Student: The starting design is a nanobody against a ribosomal subunit interface protein from unclassified Candidatus Dependentiae, possibly just one domain of it.

Target: MLRNVKISFHNMEHSEPMESHTIQKLEKISEFLKNEENLTPLFAEFWLKANKQHPHHEAEFHLKTPRFDLHAHDAGADMYIVIDNTIDKMVALIKKEKELRRDRSRRADTEKKKFNS

Starting nanobody: QVQLQESGGGLVQAGGSLRLSCAASGRSISTKSVGWFRQAPGKEREFVAAISAGLGRTKYVDSVKGRFTISRDNSKNTVYLEMNSLKPEDTAVYYCGAPKYYSFLATEPEDYDYWGQGTQVTVSS

Backbone model:
Amino acid sequence: MLRNVKISFHNMEHSEPMESHTIQKLEKISEFLKNEENLTPLFAEFWLKANKQHPHHEAEFHLKTPRFDLHAHDAGADMYIVIDNTIDKMVALIKKEKELRRDRSRRADTEKKKFNS
Amino acid sequence: QVQLQESGGGLVQAGGSLRLSCAASGRSISTKSVGWFRQAPGKEREFVAAISAGLGRTKYVDSVKGRFTISRDNSKNTVYLEMNSLKPEDTAVYYCGAPKYYSFLATEPEDYDYWGQGTQVTVSS
């Protein structure tokens, strides 16, 4: 469950609409992850950074848990799309880490069953 | 910096109703989760209800489910706790709290950084 997520605005003024959008997206993934004890973060930060010279805005999501240290990034001309893509990338990274751990656990159990047969 | 002020407490007979308000000032709470807690004499502050910042999801302690309803009105920068079918066991000082950063439906007092001064609710048998 996501707790104490700091949302920071860099090279731009604070935007309550962008913060609300980010929070709504984060809440959707928090609901899917609420039963995952291994995803309780030690540190979570979401950075939004504007570029005043070019339509090249960035977002970064850093999620550090006891088991993961994950980092997602996106850039583009529309900050709302950049926010959405960054969060979707983080969801994909979390899912990948869960699949890798499940595969390791399944392999260990299969080897135990072979030795007992 | 956010300041929270509870109101709406009082003396009520068992079975009665009260609506508590948690009014925020200094900053908007539209992007903050808000929680209600209560503390009876000689007991620790316990979780009652929470409402999330984004989608308005809610969580309640089991003992108040079906009787209490938490809601928010961002245009008034206020969160409400509607309490129905009150029991003597609901007697306590009620506090609202908000975290410094985003948290989803936190139930522990340690997850909250800003607190109001509390409002007394007394339910007579």
């Amino acid at each position: 469950m996501l707790r104490n997520v700091k949302i920071s605005f860099h090279n731009m003024e604070h935007s309550e609409p962008m913060e609300s959008h980010t929070i709504q997206k984060l809440e959707k993934i928090s609901e899917f992850l609420k039963n995952e004890e291994n995803l309780t973060p030690l540190f979570a930060e979401f950075w939004l950074k504007a570029n005043k010279q070019h339509p090249h805005h960035e977002a970064e999501f850093h999620l550090k848990t006891p088991r993961f240290d994950l980092h997602a990034h996106d850039a583009g001309a529309d900050m709302y799309i950049v926010i959405d893509n960054t969060i979707d990338k983080m969801v994909a990274l979390i899912k990948k880490e869960k699949e890798l751990r499940r595969d390791r656990s399944r392999r260990a159990d299969t080897e135990k069953k072979k030795f007992n047969s | 910096q956010v300041q929270l002020q509870e109101s709406g407490g009082g003396l009520v007979q068992a079975g009665g109703s009260l609506r508590l308000s948690c009014a925020a000032s200094g900053r908007s709470i539209s992007t903050k989760s808000v929680g209600w807690f209560r503390q009876a004499p000689g007991k620790e502050r316990e979780f009652v209800a929470a409402i999330s910042a984004g989608l308005g999801r809610t969580k309640y302690v089991d003992s108040v489910k079906g009787r209490f309803t938490i809601s928010r009105d961002n245009s008034k920068n206020t969160v409400y706790l509607e309490m129905n079918s009150l029991k003597p066991e609901d007697t306590a000082v009620y506090y609202c709290g908000a975290p410094k950063y985003y948290s989803f439906l936190a139930t522990e007092p340690e997850d909250y950084d800003y607190w109001g001064q509390g409002t007394q609710v007394t339910v007579s048998s």

How does it sit?

Tutor: The structures and binding effects are model predictions, so experiments might show otherwise. Numbering is sequential along each chain, with no antibody scheme.

The nanobody's CDR1 and CDR2 lie along a target helix, with S52 and the backbone of A53, G54 and L55 hydrogen-bonding to target E27. In CDR3, Y102 and F104 pair backbone to backbone with the target's N-terminal stretch and rest their rings against the helix. Binder R57 and D111 form salt bridges with target E31 and R3, respectively.

Student: Take A53G in CDR2, where the alanine's backbone bonds to target E27. Is this variant predicted to bind worse?

Tutor: No, about equally. The glycine only grazes target I23 and E27, and binder S28 loses its hydrogen bond to target E16. The methyl group seems dispensable in this setting. The starting sequence remains our working design.

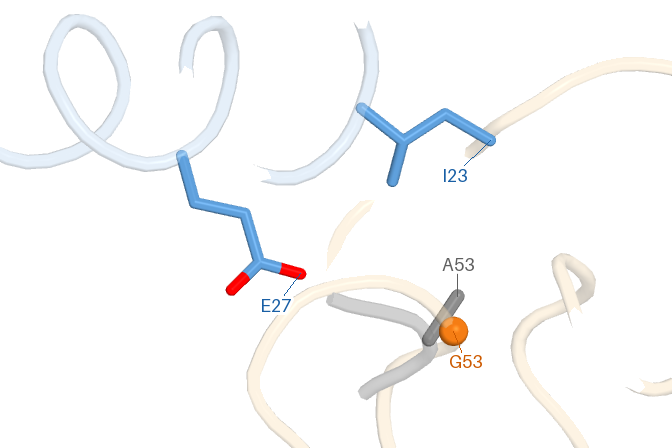
A53G beside target I23 and E27, with the old side chain gray, the new one orange and target residues blue. Here and below, any dashes link polar atoms that lie close in one sampled model; a bond that most other predictions lack is treated as absent in the text.

Student: A53D replaces the same alanine. Which bin does the prediction choose: stronger, weaker or unchanged?

Tutor: Much weaker, with no reliable pose. Aspartate probably puts a negative charge too close to target E27. We keep alanine.

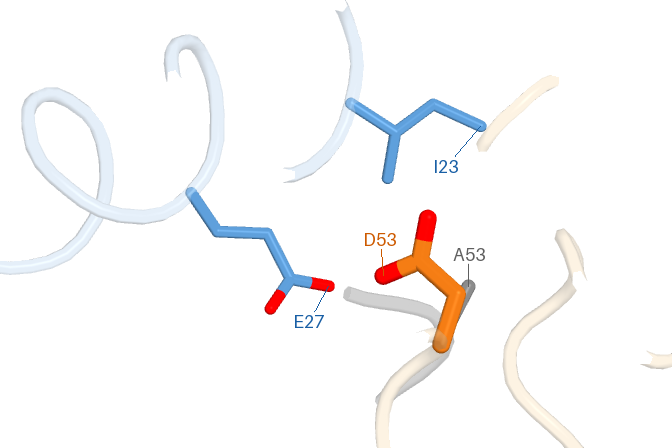
A53D overlaid on the earlier pose, with target I23 and E27.

Student: Binder G54 also bonds to target E27 through its backbone. Does predicted binding go down after G54K?

Tutor: No, it goes up. Lysine keeps that bond, hydrogen-bonds to target S20 and lies against S20 and Q24. Binder S103 gains contact with target R3, while the S28 bond to target E16 and a Y102 bond to target E27 drop out. The long side chain likely helps by reaching helix surface that glycine cannot. G54K joins the working design.

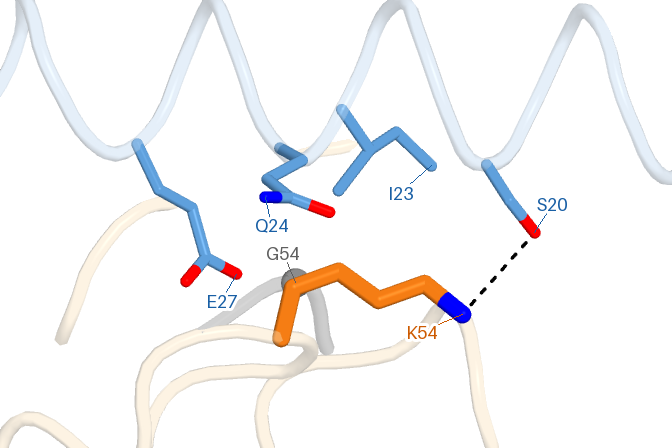
G54K with target S20, I23, Q24 and E27.

Student: In CDR1, T31 rests against target E19 and I23. Should we expect T31L to bind worse?

Tutor: Yes, far worse, and the model cannot place it with confidence. Leucine may be too large for a spot so close to the helix. Threonine stays.

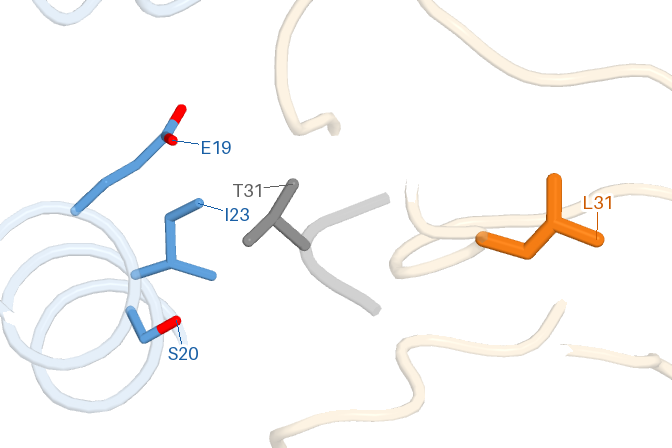
T31L overlaid on the earlier pose, with target E19, S20 and I23.

Student: S52G removes a binder side chain that hydrogen-bonds to target E27. Stronger, weaker or no change?

Tutor: Predicted to be much weaker, with no dependable pose. The hydroxyl is probably an important part of the loop's grip on that glutamate, so we leave this mutation behind.

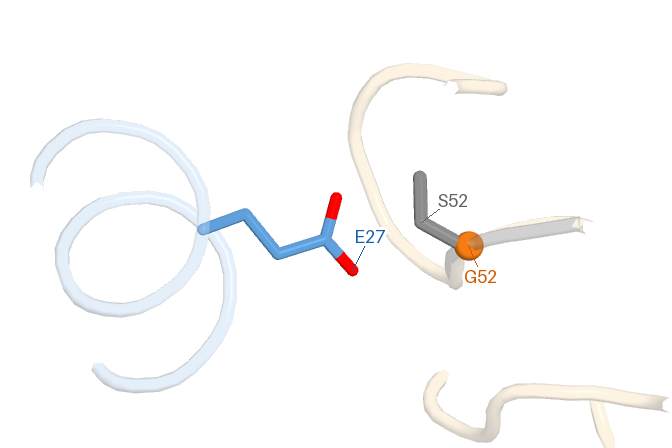
S52G overlaid on the earlier pose, with target E27.

Student: The binder's S30 now only brushes target E16. Does S30R lower the predicted binding?

Tutor: No, it stays about level. Arginine also just brushes E16 and forms no salt bridge. Opposite charges at an exposed edge apparently offer little unless they actually pair. The working design is unchanged.

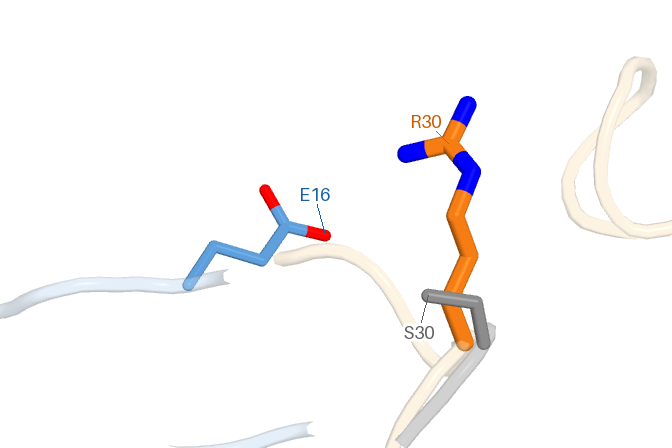
Binder S30R with target E16.

Student: L105 in CDR3 has only a glancing contact with target M1. Is L105F expected to bind worse?

Tutor: Yes, far worse. Phenylalanine touches M1 just as lightly, so the contacts don't explain it. The ring might disturb the loop's own shape, but that is a guess. We keep leucine.

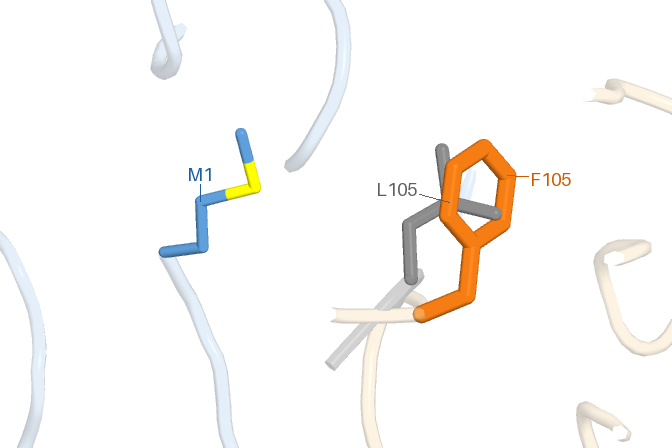
L105F with target M1.

Student: Binder R57 lies against target E31 and forms a salt bridge with it. How would you sort R57E: stronger, weaker or unchanged?

Tutor: Weaker, in the prediction. The new glutamate sits near E31, and binder L55 loses contact with target Q24. Repulsion between like charges is the likely cause, and the mutation is dropped.

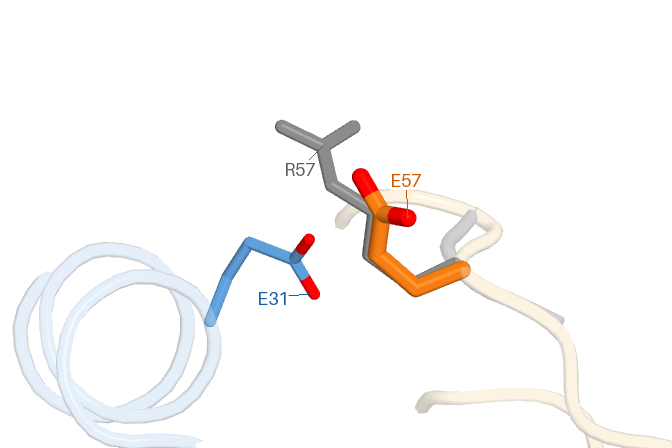
R57E with target E31.

Student: Binder Y102 pairs its backbone with target N4 and V5, contacts V5, I23, L26 and E27, and bonds to the E27 backbone. Does binding fall with Y102E?

Tutor: Yes, it is predicted to fall sharply, and no convincing pose emerges. The ring fills a largely hydrophobic space between strand and helix, where a smaller, charged group is presumably a poor substitute. Tyrosine stays.

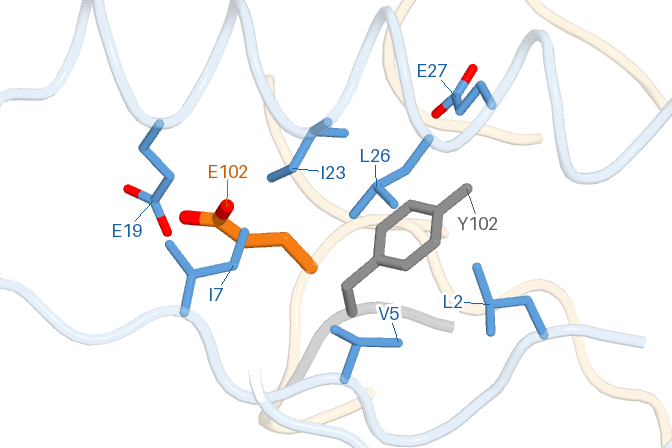
Y102E overlaid on the earlier pose, with target L2, V5, I7, E19, I23, L26 and E27.

Student: Consider A53G again, now with K54 next door. The alanine's backbone still bonds to target E27. Is this variant predicted to bind worse?

Tutor: Yes, far worse, with no trustworthy pose, although the same mutation was neutral earlier. The contacts don't show why. Perhaps the loop needs alanine's restraint to hold its shape once lysine is present. Tolerance in one background need not carry over to another, and we keep A53.

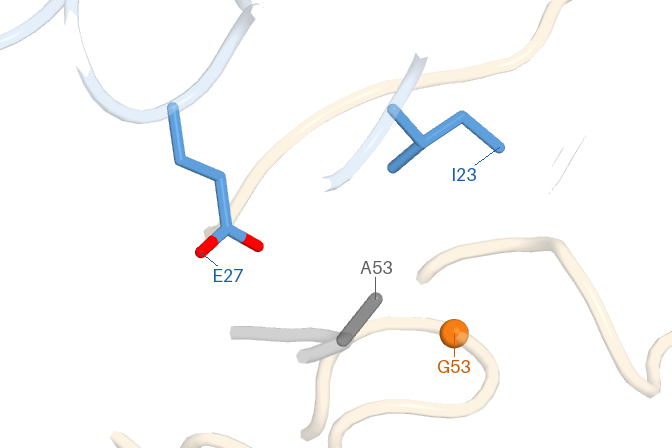
A53G in the K54 background, with target I23 and E27.

Student: Back to binder S52 and its hydrogen bond to target E27. Does S52T count as stronger, weaker or unchanged?

Tutor: Stronger, by prediction. Threonine keeps the bond and also presses against E27, although binder T31 loses contact with target I23, and binder F104 with E27. The added methyl probably gives a snugger fit while preserving the hydroxyl. The working design now carries G54K and S52T.

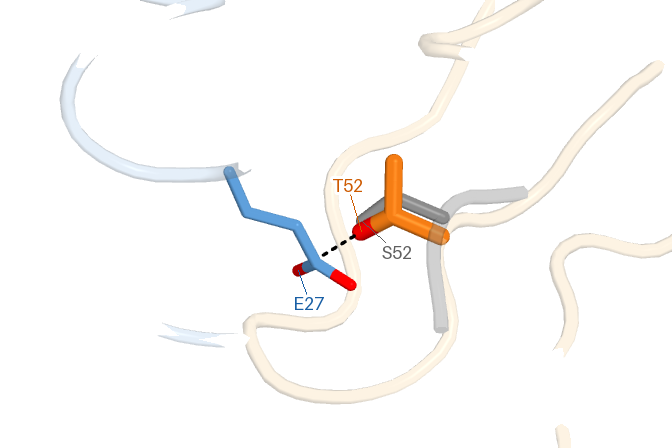
S52T with target E27.

Student: That leaves binder T31 resting on target E19. Does predicted binding drop after T31G?

Tutor: Yes, it drops. Glycine loses the E19 contact and only skims target I23, and binder Y102 loses a hydrogen bond to the backbone of target L26. Together with the leucine variant, this suggests the position needs a side chain, but a compact one. We retain T31.

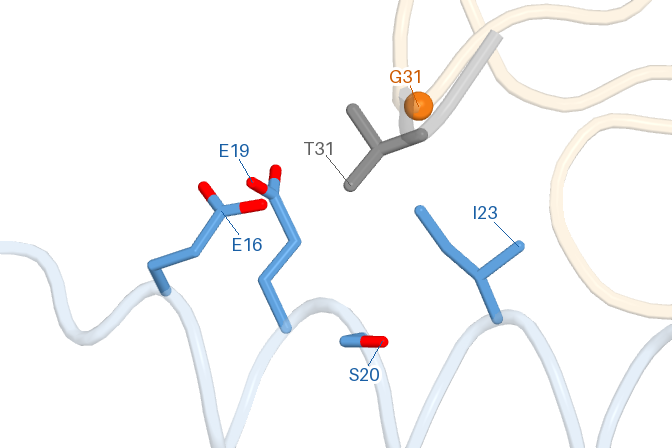
T31G with target E16, E19, S20 and I23.

Student: Binder T52 both touches and hydrogen-bonds to target E27. Will T52K bind worse, according to the model?

Tutor: Yes, far worse, and its placement is uncertain. Lysine complements the glutamate's charge but is probably too long for this space. Serine and threonine both offer a hydroxyl close to the backbone, which glycine and lysine lack. T52 stays.

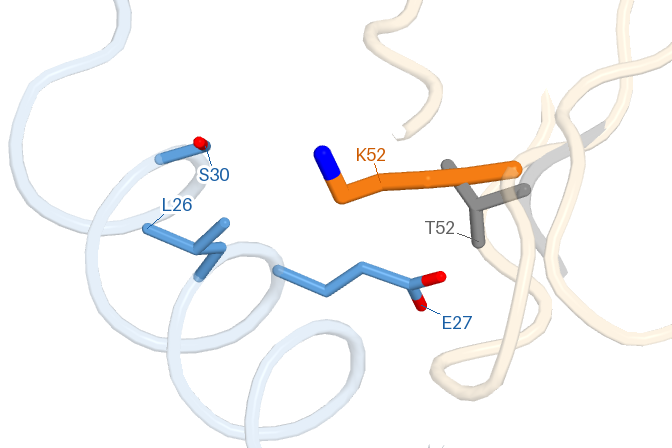
T52K overlaid on the earlier pose, with target L26, E27 and S30.

Student: Binder S103 touches target R3 and hydrogen-bonds to the backbone of target N4. Where does S103W belong: stronger, weaker or unchanged?

Tutor: Much weaker in the model, which finds no reliable pose. Tryptophan removes the hydroxyl, and its bulk likely crowds the backbone pairing on either side. We keep serine.

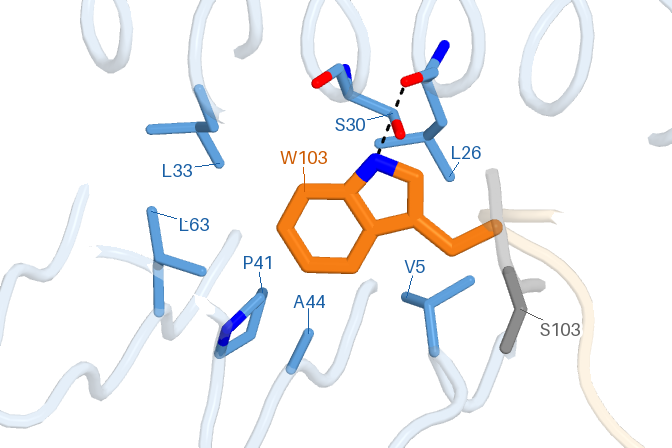
S103W overlaid on the earlier pose, with target V5, L26, S30, L33, P41, A44 and L63.

Student: Binder Y101 lies across target N4, V5 and K6. Does Y101D bring the expected binding down?

Tutor: Yes, a long way, leaving no credible pose. Aspartate could in principle attract K6, but it probably cannot replace the broad surface that the ring lays over the strand. The working design keeps Y101.

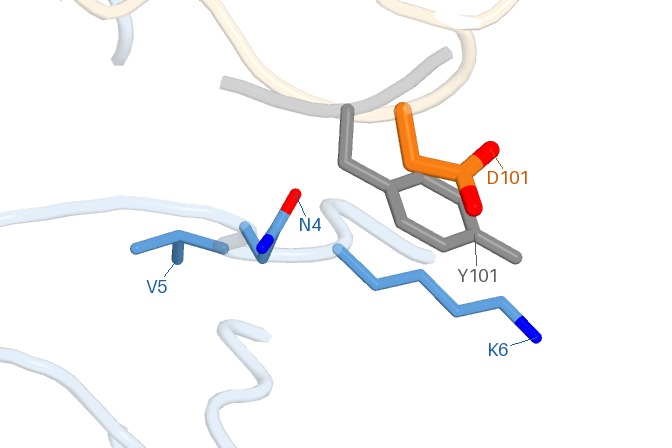
Y101D overlaid on the earlier pose, with target N4, V5 and K6.

Student: Binder F104 contacts target M1, S30 and E31, and pairs its backbone with target L2. Is F104L predicted to bind worse?

Tutor: Yes, far worse. The backbone bond survives, but the side-chain contacts vanish and the nanobody shifts. Binder L55 loses target Q24, Y101 loses target V5, and Y102 loses its bond to the target's L26 backbone. Being hydrophobic is apparently not enough: the ring's size and shape seem to steady the whole arrangement. Phenylalanine stays.

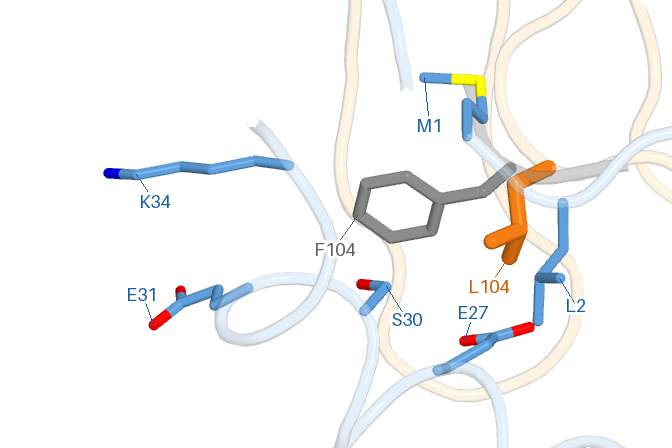
F104L with target M1, L2, E27, S30, E31 and K34.

Student: Binder R57 still has its close contact and salt bridge with target E31. Is R57I stronger, weaker or unchanged?

Tutor: Stronger, the prediction says. Isoleucine gives up the salt bridge but still lies against E31. An exposed salt bridge can be worth little, since water competes for both charges, and a compact nonpolar group may fit more steadily. That suggests R57E suffered more from adding negative charge than from losing the bridge. R57I enters the working design.

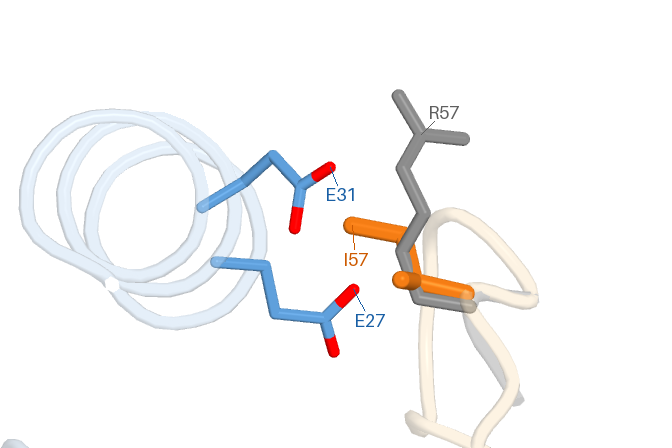
R57I with target E27 and E31.

Student: Which design comes out best overall?

Tutor: The one with S52T, G54K and R57I, all in CDR2. It is predicted to bind far better than the start, with a confidently modelled interface.

Final nanobody: QVQLQESGGGLVQAGGSLRLSCAASGRSISTKSVGWFRQAPGKEREFVAAITAKLGITKYVDSVKGRFTISRDNSKNTVYLEMNSLKPEDTAVYYCGAPKYYSFLATEPEDYDYWGQGTQVTVSS

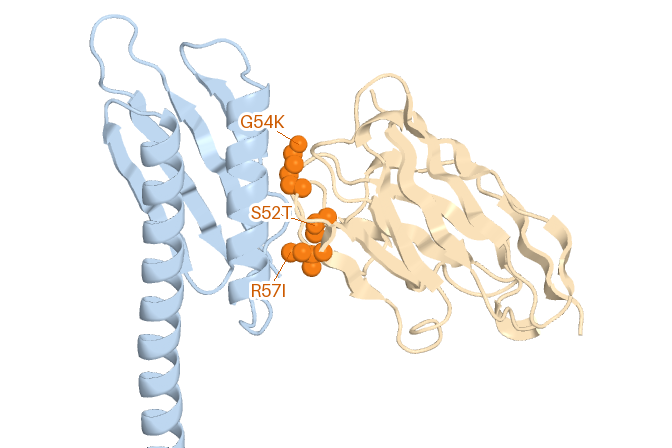
The whole final complex, with the target pale blue, the binder pale orange and side chains that differ from the start as orange spheres.

Student: So what does this target want from a binder?

Tutor: The predictions favor a CDR2 that closes around target E27, using a small hydroxyl side chain at 52, preferably threonine, and the backbone of 53 to 55. They favor alanine at 53, lysine at 54 reaching target S20, I23 and Q24, and isoleucine at 57 against target E31. In CDR1, a compact threonine suits position 31, while arginine at 30 adds nothing evident.

In CDR3, they favor keeping the backbone pairing with target L2, N4 and V5, supported by aromatic rings: Y101 over the strand, Y102 between strand and helix, and F104 against target M1, S30 and E31. Small S103 and L105 are best retained, and D111 keeps its salt bridge to target R3, though no variant tests it.

They disfavor acidic side chains near target E27 and E31 or in place of the tyrosines, leucine at 104, and extra bulk at binder positions 31, 52, 103 and 105. Glycine also fares poorly at 31 and 52, and at 53 once K54 is present.